# A helical minibinder against bacterial dihydrofolate reductase

This site on bacterial dihydrofolate reductase poses a mixed chemical problem. Nonpolar side chains lie among charged residues and exposed loop backbone, so a binder must cover the greasy surface while leaving the polar groups partnered or solvated.

Target sequence: MRISTIAAVASNGVIGKDNGLVWSLPTDMRFFMETTAGHVVITGRKNYESIPEKYRPLKGRTNIVITRNRDYRAEGAIVVHDLRDALDKAHAMGETECFIIGGGQIYRHALVGNMVDTQYITHVDASPEGDAYYPENAWSNWSEEQLQSHDADEKHDHAYVIKRYERPSS

Starting binder, 79 residues: SEFEELVDIGVWYLKMYKRSQELVDEVARRLRELYREHPSVTLDQIFDIFDELIRMAFRGASEEEILEELQKLMEEAAQ

Predicted starting complex, target first:
């Protein structure tokens, strides 16, 4: 099973502030939807709860929620208590590529633990204030492929580049 | 359906700019009505509508302004 992250990351490493976004990237929403469609998505509880209740779990995806709260209920989602259990559940279901969709602590656990095979990163040309960060040097020495690029325009407040990073062979 | 997947994700992005639950519910309700009642409306048009509303929310537009623009974009898509 391929273990992938998907994230939008500013030049200073910021991924969010106050459980919200600090940029507007319409094409990034389309990329997220198309890339994760039909796959398992793995999320921390706070990130899951940023989805309005009527619209979660995200349809067309198996949602796995990680929380230390053993009494946590999420109807229609799979609740687990650590990242290893989330990955084992996805594997047992026959998943070929699972997506870690945040937040910052879950990204860090997966990347520091050398669990990630692929990183889908939208590089946002901005340096906003934030309180959530993607791990530093997370793609150092990884092979890269540019998937899309967009200049700032009427619809996009910031230039951005979407890249796929693959774990080195050795 | 792919439309319902888009509605989930689109309202999630809109909510992340701290808009009311009432606004995101109303946006979803109107877009479901549009898509159900007008077979010529494409998913690309629904994406474009969400893109504009999300951009307005990021730039601090009022919820009234967002709903007014939603109505205009829906009428354009239905033609």
């Amino acid at each position: 099973m391929r273990i992938s992250t998907i994230a939008a990351v500013a030049s200073n490493g910021v991924i969010g502030k106050d459980n919200g976004l600090v940029w507007s990237l319409p094409t990034d929403m389309r990329f997220f939807m198309e890339t994760t469609a039909g796959h398992v998505v793995i999320t921390g509880r706070k990130n899951y709860e940023s989805i309005p209740e009527k619209y979660r779990p995200l349809k067309g995806r198996t949602n796995i929620v990680i929380t230390r709260n053993r009494d946590y209920r999420a109807e229609g989602a799979i609740v687990v208590h650590d990242l290893r259990d989330a990955l084992d559940k996805a594997h047992a279901m026959g998943e070929t590529e699972c997506f870690i969709i945040g937040g910052g602590q879950i990204y860090r656990h997966a990347l520091v633990g050398n669990m990630v095979d692929t990183q889908y990163i939208t590089h946002v040309d901005a340096s906003p204030e934030g309180d959530a960060y993607y791990p530093e040097n997370a793609w150092s020495n990884w092979s890269e492929e540019q998937l899309q690029s967009h200049d700032a325009d009427e619809k996009h407040d910031h230039a951005y580049v979407i890249k796929r990073y693959e774990r080195p062979s050795s | 359906s792919e439309f319902e997947e888009l509605v989930d994700i689109g309202v999630w992005y809109l909510k992340m700019y701290k808009r009311s639950q009432e606004l995101v519910d109303e946006v979803a309700r109107r877009l479901r009505e549009l898509y159900r009642e007008h077979p010529s409306v494409t998913l690309d048009q629904i994406f474009d509508i969400f893109d504009e509303l999300i951009r307005m929310a990021f730039r601090g537009a009022s919820e009234e302004e967002i709903l007014e623009e939603l109505q205009k974009l829906m009428e354009e898509a239905a033609q």

All structures are computed, and every effect on binding is a judgment drawn from the modelled interface, with nothing measured. Each design adds substitutions to the template, the best sequence so far. Substitutions always refer to the binder.

## The contact faces of helices 1 and 3

Design 1 makes G10->V/R55->Q/F58->Y, and predicted binding is much weaker. In the template, binder G10 grazes target M29, binder R55 rests against target K155, and binder F58 covers target V22, W23 and S24. The variant has no reliable modelled placement, so its contacts cannot be compared. A branched valine may crowd the space that glycine leaves, but no single substitution can be blamed. The starting sequence remains the template.

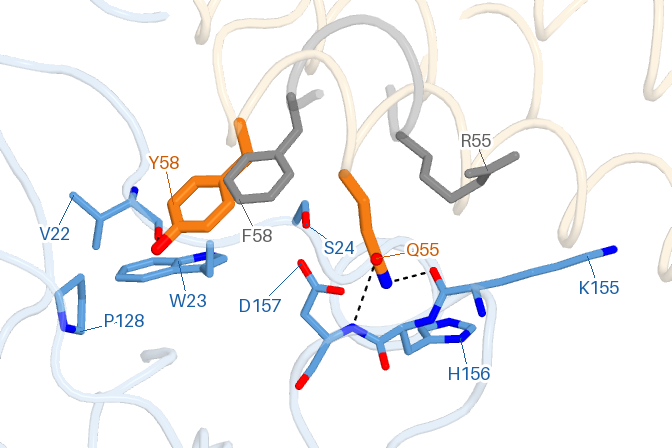
F58->Y and R55->Q near target V22, W23, S24 and K155, with old side chains gray, new ones orange and target residues blue. In every panel, a dashed line is a polar contact in that particular model; only those that persist from model to model count as bonds in the text.

With Y13->W/K15->F, design 2 has stronger predicted binding. Binder Y13 lies against target L21 and M29, whereas the larger tryptophan lies against M29 and F32. Binder position 15 keeps its contact with target P52, now through an aromatic ring, and binder V11 and V24 also reach that proline. Better nonpolar coverage plausibly explains the gain, though the two substitutions are not separated. Both enter the template.

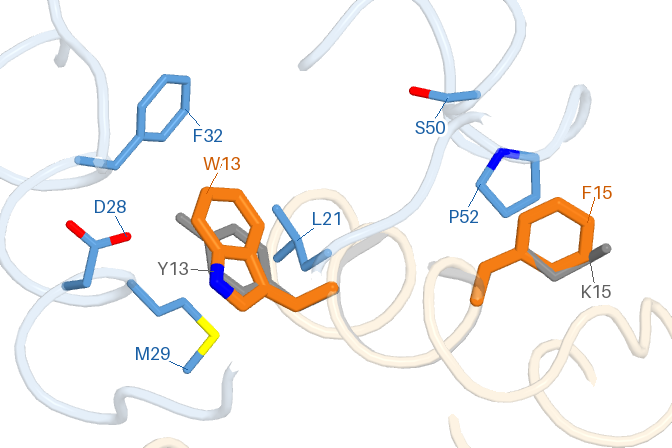
Y13->W and K15->F with target L21, M29, F32 and P52.

Design 3, M16->R/I54->N/F58->Y, is expected to help binding. Binder M16 has no persistent contact in the template, but arginine lies along target G20, L21 and S50, and its backbone hydrogen-bonds to that of L21. Binder F58, which in this template touches only target D157, becomes a tyrosine that also covers V22, W23 and S24 and hydrogen-bonds to H158. Asparagine at binder position 54 gives up most of isoleucine's contact with target M29, while binder W13 gains a hydrogen bond to target D28.

The new polar pairings may outweigh the contacts lost, which include some with target Y55 and K59. All three substitutions are carried forward. The result also shows that Y58, present in design 1, can be accommodated.

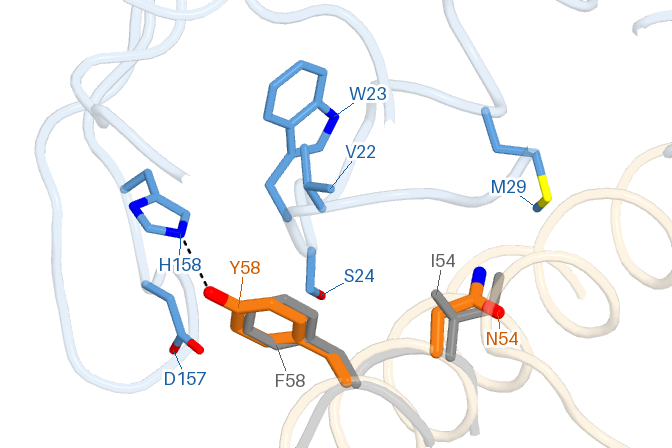
F58->Y and I54->N with target V22, W23, S24, M29, D157 and H158.

## The end of helix 1 and the target's L21 loop

The predicted effect of L6->I/R16->Q/K18->R in design 4 is negative. Isoleucine at binder position 6 loosens leucine's contact with target M33. The shorter Q16 keeps target L21 but loses G20, S50 and the backbone hydrogen bond. Binder R18 preserves lysine's charge without its hydrogen bond to the backbone of target D18. Any of these losses could contribute, and design 3 stays the template.

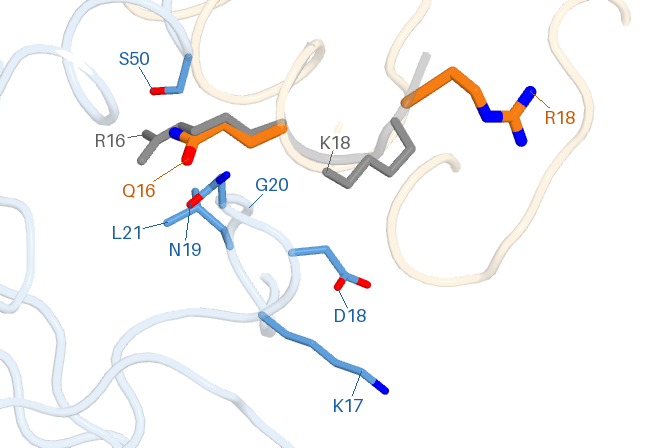
R16->Q and K18->R beside target D18, G20, L21 and S50.

Design 5 carries E4->M/R16->I, which is expected to hurt binding. Binder position 4 only brushes target K59 with either side chain, making position 16 the likelier cause. Isoleucine still touches target G20 and L21, but the S50 contact and the backbone hydrogen bond disappear, as does the bond from binder W13 to target D28. Arginine's reach and flexibility may help seat this end of the helix.

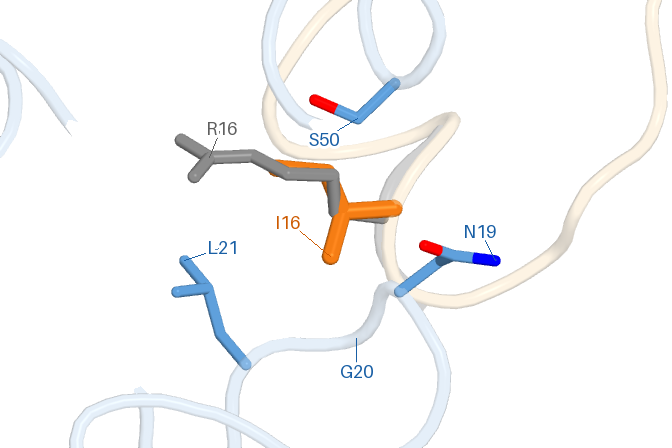
R16->I beside target G20, L21 and S50.

## Nonpolar patches and their charged borders

Predicted binding is far weaker for design 6, F15->E/R59->M. Glutamate still touches target P52, but puts a carboxylate where an aromatic face covered the proline ring. Methionine cannot form the salt bridge that binder R59 makes with target D157, and binder Y58 loses its hydrogen bond to neighboring target H158. Two separate regions are disturbed, which may account for the size of the loss.

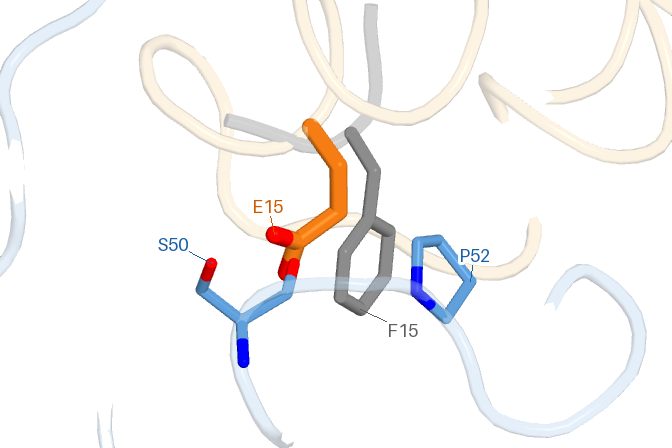
F15->E with target S50 and P52.

In design 7, E5->W/I9->S has a strongly negative predicted effect. Tryptophan keeps the contacts of binder E5 with target K59 and G60 and adds A37, but forfeits the salt bridge to R61. Binder I9 spans target M29, F32 and M33, whereas serine retains only M29 and hydrogen-bonds to R61. That bond and others gained nearby appear to be poor compensation for a lost ion pair and an underfilled hydrophobic patch.

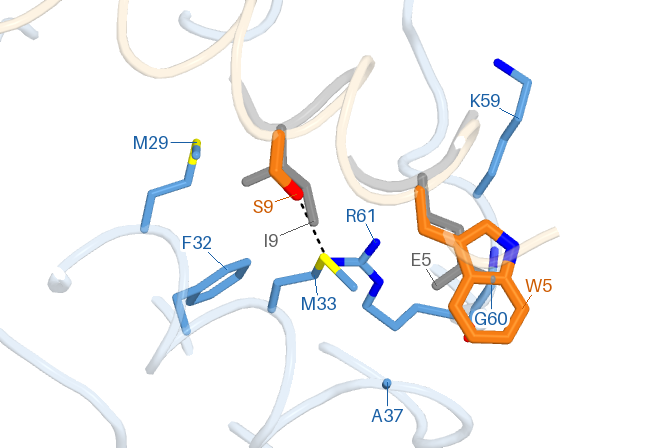
E5->W and I9->S with target M29, F32, M33, K59 and R61.

D44->G/D51->H gives design 8 weaker predicted binding. Glycine removes the salt bridge from binder D44 to target R30 and may also destabilize helix 3. Histidine keeps the contact of binder D51 with target P26, reaches K155 and H156, and hydrogen-bonds to the K155 backbone. Binder W13, however, separates from target D28. The added contacts at position 51 evidently do not make the pair favorable.

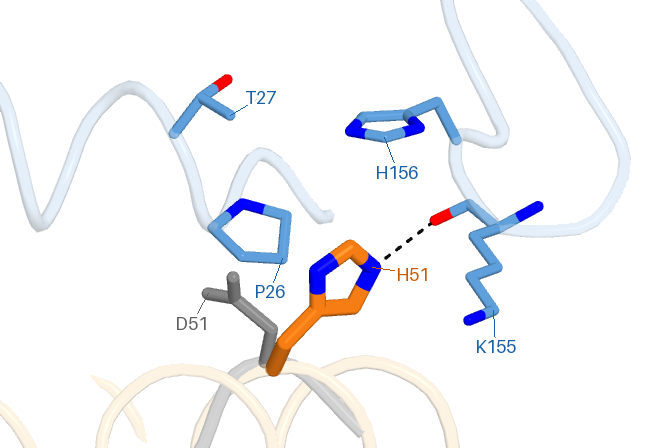
D51->H with target P26, T27, K155 and H156.

## Helix 1, the following turn and their target partners

Design 9 introduces G10->K/R16->Q/D51->Q and is expected to hurt binding severely. In the template, binder G10 sits just off target M29, binder R16 lines the target's L21 loop, and binder D51 meets target P26. No dependable complex is modelled for the variant. As in design 1, this outcome accompanies a side chain at position 10, suggesting that there is little room, although other substitutions are present both times.

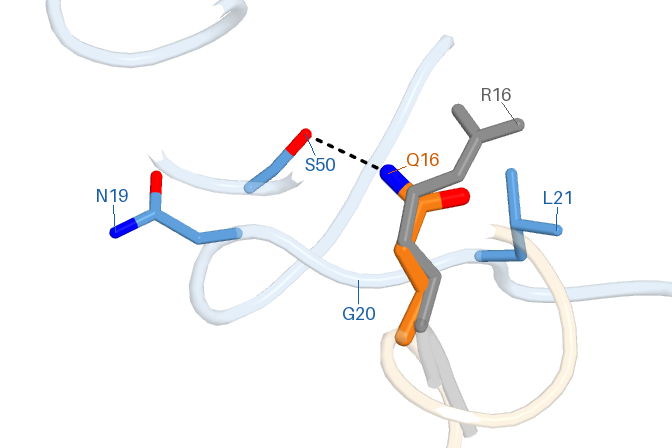
R16->Q near target N19, G20, L21 and S50.

For design 10, R16->Y/K18->Y, predicted binding is weaker. Binder Y16 touches target K17, G20 and L21, but lacks the S50 contact and backbone hydrogen bond seen with arginine. Binder Y18 loses lysine's hold on target D18, although binder R19 takes over a hydrogen bond to that backbone. Aromatic bulk seems a poor replacement for flexible, cationic side chains along this loop.

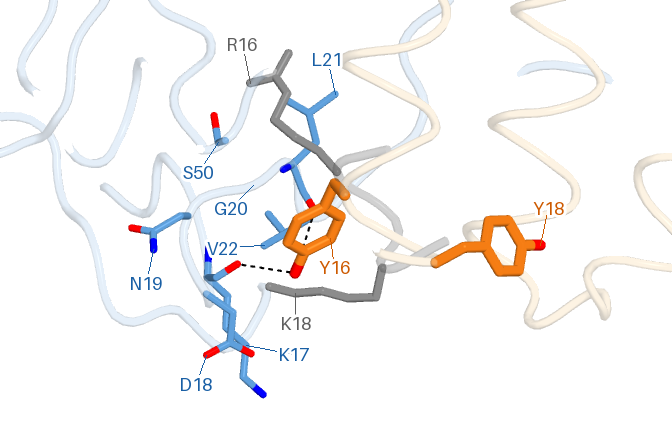
R16->Y and K18->Y along target K17, D18, G20, L21 and S50.

The substitutions in design 11, Y17->K/K18->Q/R55->S, have a negative predicted effect. Binder Y17 lies against target L21 and W23 and hydrogen-bonds to the W23 backbone, while lysine only skims W23 and S24. Binder Q18 loses target D18, and the short S55 gives up arginine's hydrogen bond to the backbone of target K155. Each substitution removes a bond to the target's main chain, so their shares of the loss are unclear.

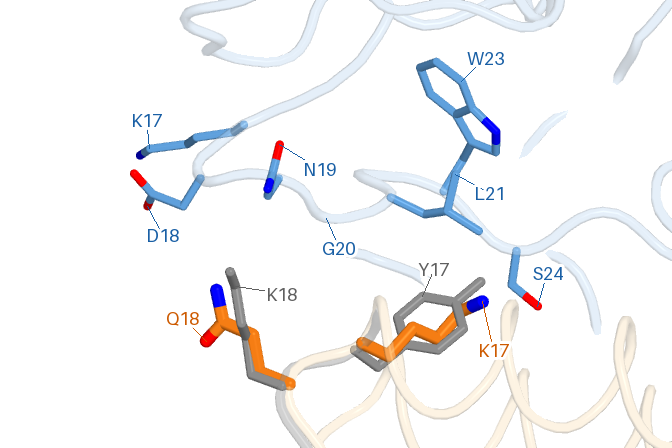
Y17->K and K18->Q near target D18, L21, W23 and S24.

## The M29 patch and the interface rim

Design 12 combines F50->Y/D51->Q, and its predicted binding is much weaker. Binder position 50 still meets target M29, and position 51 still meets P26. Elsewhere, binder W13 loses target D28 and binder R16 loses target G20. These modest changes do not explain so large an effect. Burying an unpaired hydroxyl beside methionine, or removing an acid near target K155, is a possible cause.

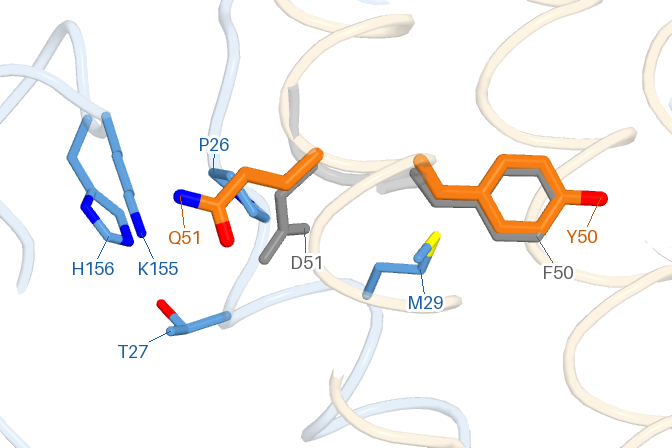
F50->Y and D51->Q with target P26, M29 and K155.

R32->E/E63->D/E68->A leaves predicted binding essentially unchanged in design 13. Binder R32 only grazes target Y55, and glutamate makes no lasting contact. Positions 63 and 68, on binder helix 4, stay clear of the target before and after. Distance from the main contact surface probably explains why even a charge reversal is tolerated. The substitutions are not adopted.

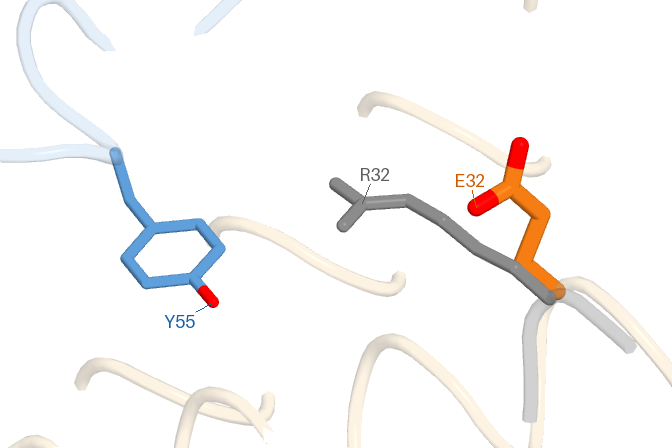
R32->E near target Y55.

Design 14 makes W13->Y/N54->M, with a neutral predicted effect. Restoring tyrosine at binder position 13 keeps target L21 and M29 but gives up F32 and the hydrogen bond to D28. Methionine at binder position 54 sits against target M29, which asparagine only brushes. The changes may offset each other, or both may matter little. Either way, the D28 bond appears dispensable in this combination. Design 3 remains the template.

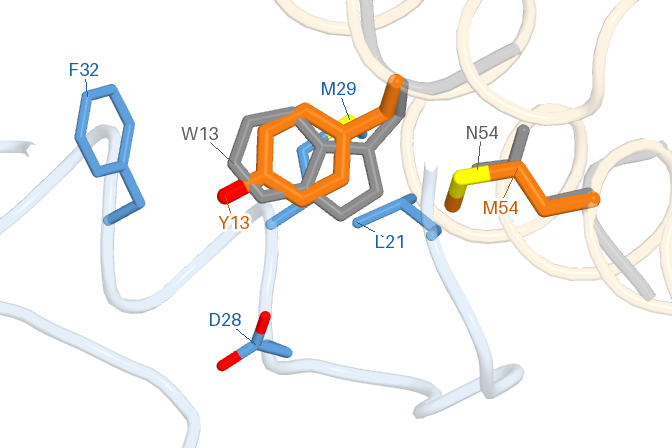
W13->Y and N54->M with target L21, D28, M29 and F32.

## Charged residues around the site

In design 15, K18->N/R59->G is expected to hurt binding. Asparagine loses the contact and hydrogen bond that binder K18 makes with target D18. Glycine removes the salt bridge from binder R59 to target D157, as methionine does in design 6. Both outcomes are consistent with a useful role for this ion pair, though neither isolates it.

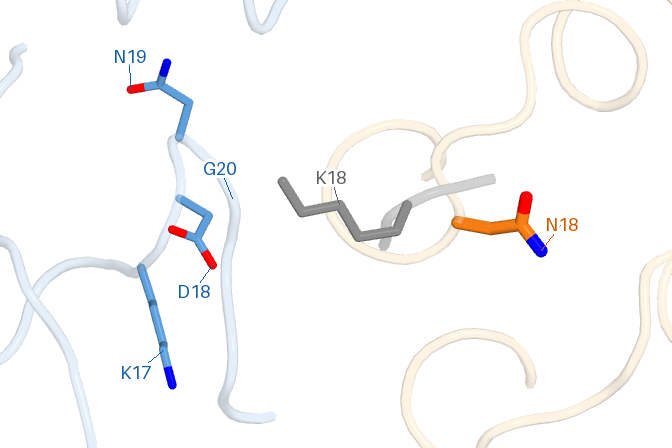
K18->N near target K17, D18, N19 and G20.

Predicted binding is about the same for design 16, D8->G/E65->Q. Binder D8 touches target Y55 and forms a salt bridge with K59, whereas glycine keeps only a marginal contact with Y55. Binder position 65 is away from the target in both forms. This salt bridge seems to add little, perhaps because water competes for the charges. The template is retained.

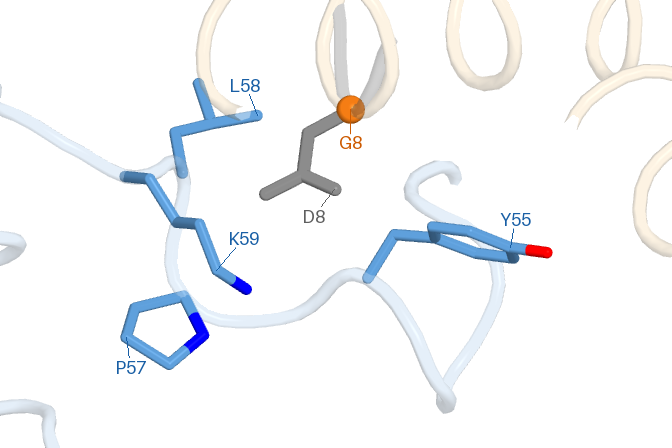
D8->G with target Y55 and K59.

Design 17, E2->F/L6->I/N54->K, has a negative predicted effect. Binder F2 makes firmer contact with target M33 than glutamate does, and binder I6 keeps leucine's contact with that residue. Lysine at binder position 54 leaves target S24 and M29 and just reaches T27. Meanwhile, binder W13 loses target L21, and binder R16 loses target G20 and its backbone bond to L21. A small shift of helix 1 away from this loop may outweigh the extra coverage of M33.

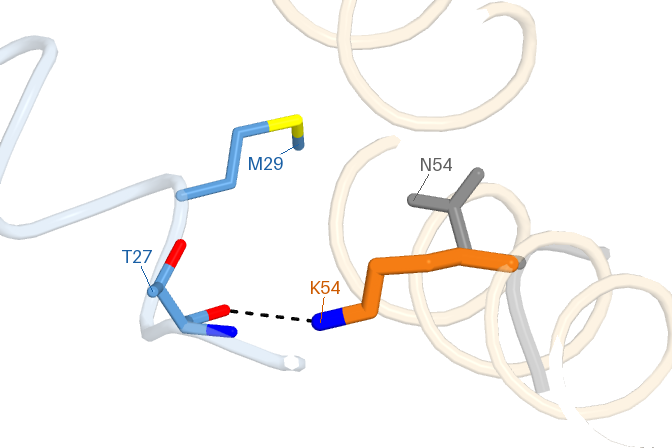
N54->K near target T27 and M29.

## What the predictions favor at this site

Design 3 is the best overall. It differs from the start by Y13->W/K15->F/M16->R/I54->N/F58->Y, has much stronger predicted binding, and forms a confidently modelled interface.

Best binder sequence: SEFEELVDIGVWWLFRYKRSQELVDEVARRLRELYREHPSVTLDQIFDIFDELNRMAYRGASEEEILEELQKLMEEAAQ

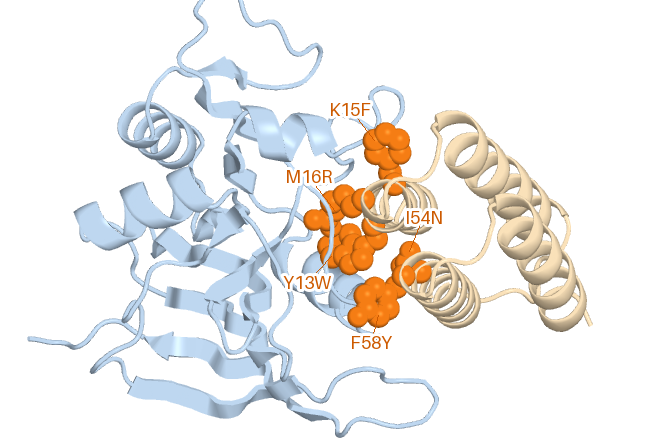
The complete complex, with the target pale blue, the binder pale orange and side chains that differ from the start as orange spheres.

Because substitutions come in groups, individual preferences are inferences. The predictions favor nonpolar coverage of target M29, F32 and M33 by binder L6, I9, F47 and F50, together with the aromatic W12 and W13. Tyrosine can serve at position 13 when paired with M54. Target P52 appears to suit an aromatic ring at binder position 15.

Along the target's loops, the favored side chains combine packing with hydrogen bonding: binder R16 at target G20, L21 and S50, binder Y17 at target W23, and binder Y58 between target V22 and H158. Binder K18 and R55 supply long donors to the target backbone. The predictions also favor keeping the ion pairs of binder E5, D44 and R59 with target R61, R30 and D157, respectively. Binder D8, R32 and the tested helix 4 positions are more forgiving.

The changes to avoid, on these predictions, are a side chain at binder position 10, a small polar residue at 9, an acid at 15, and replacement of R16 or K18. Binder F50 and D51 are best left intact, and extra contacts at the rim are unlikely to repay the loss of central packing or loop hydrogen bonds.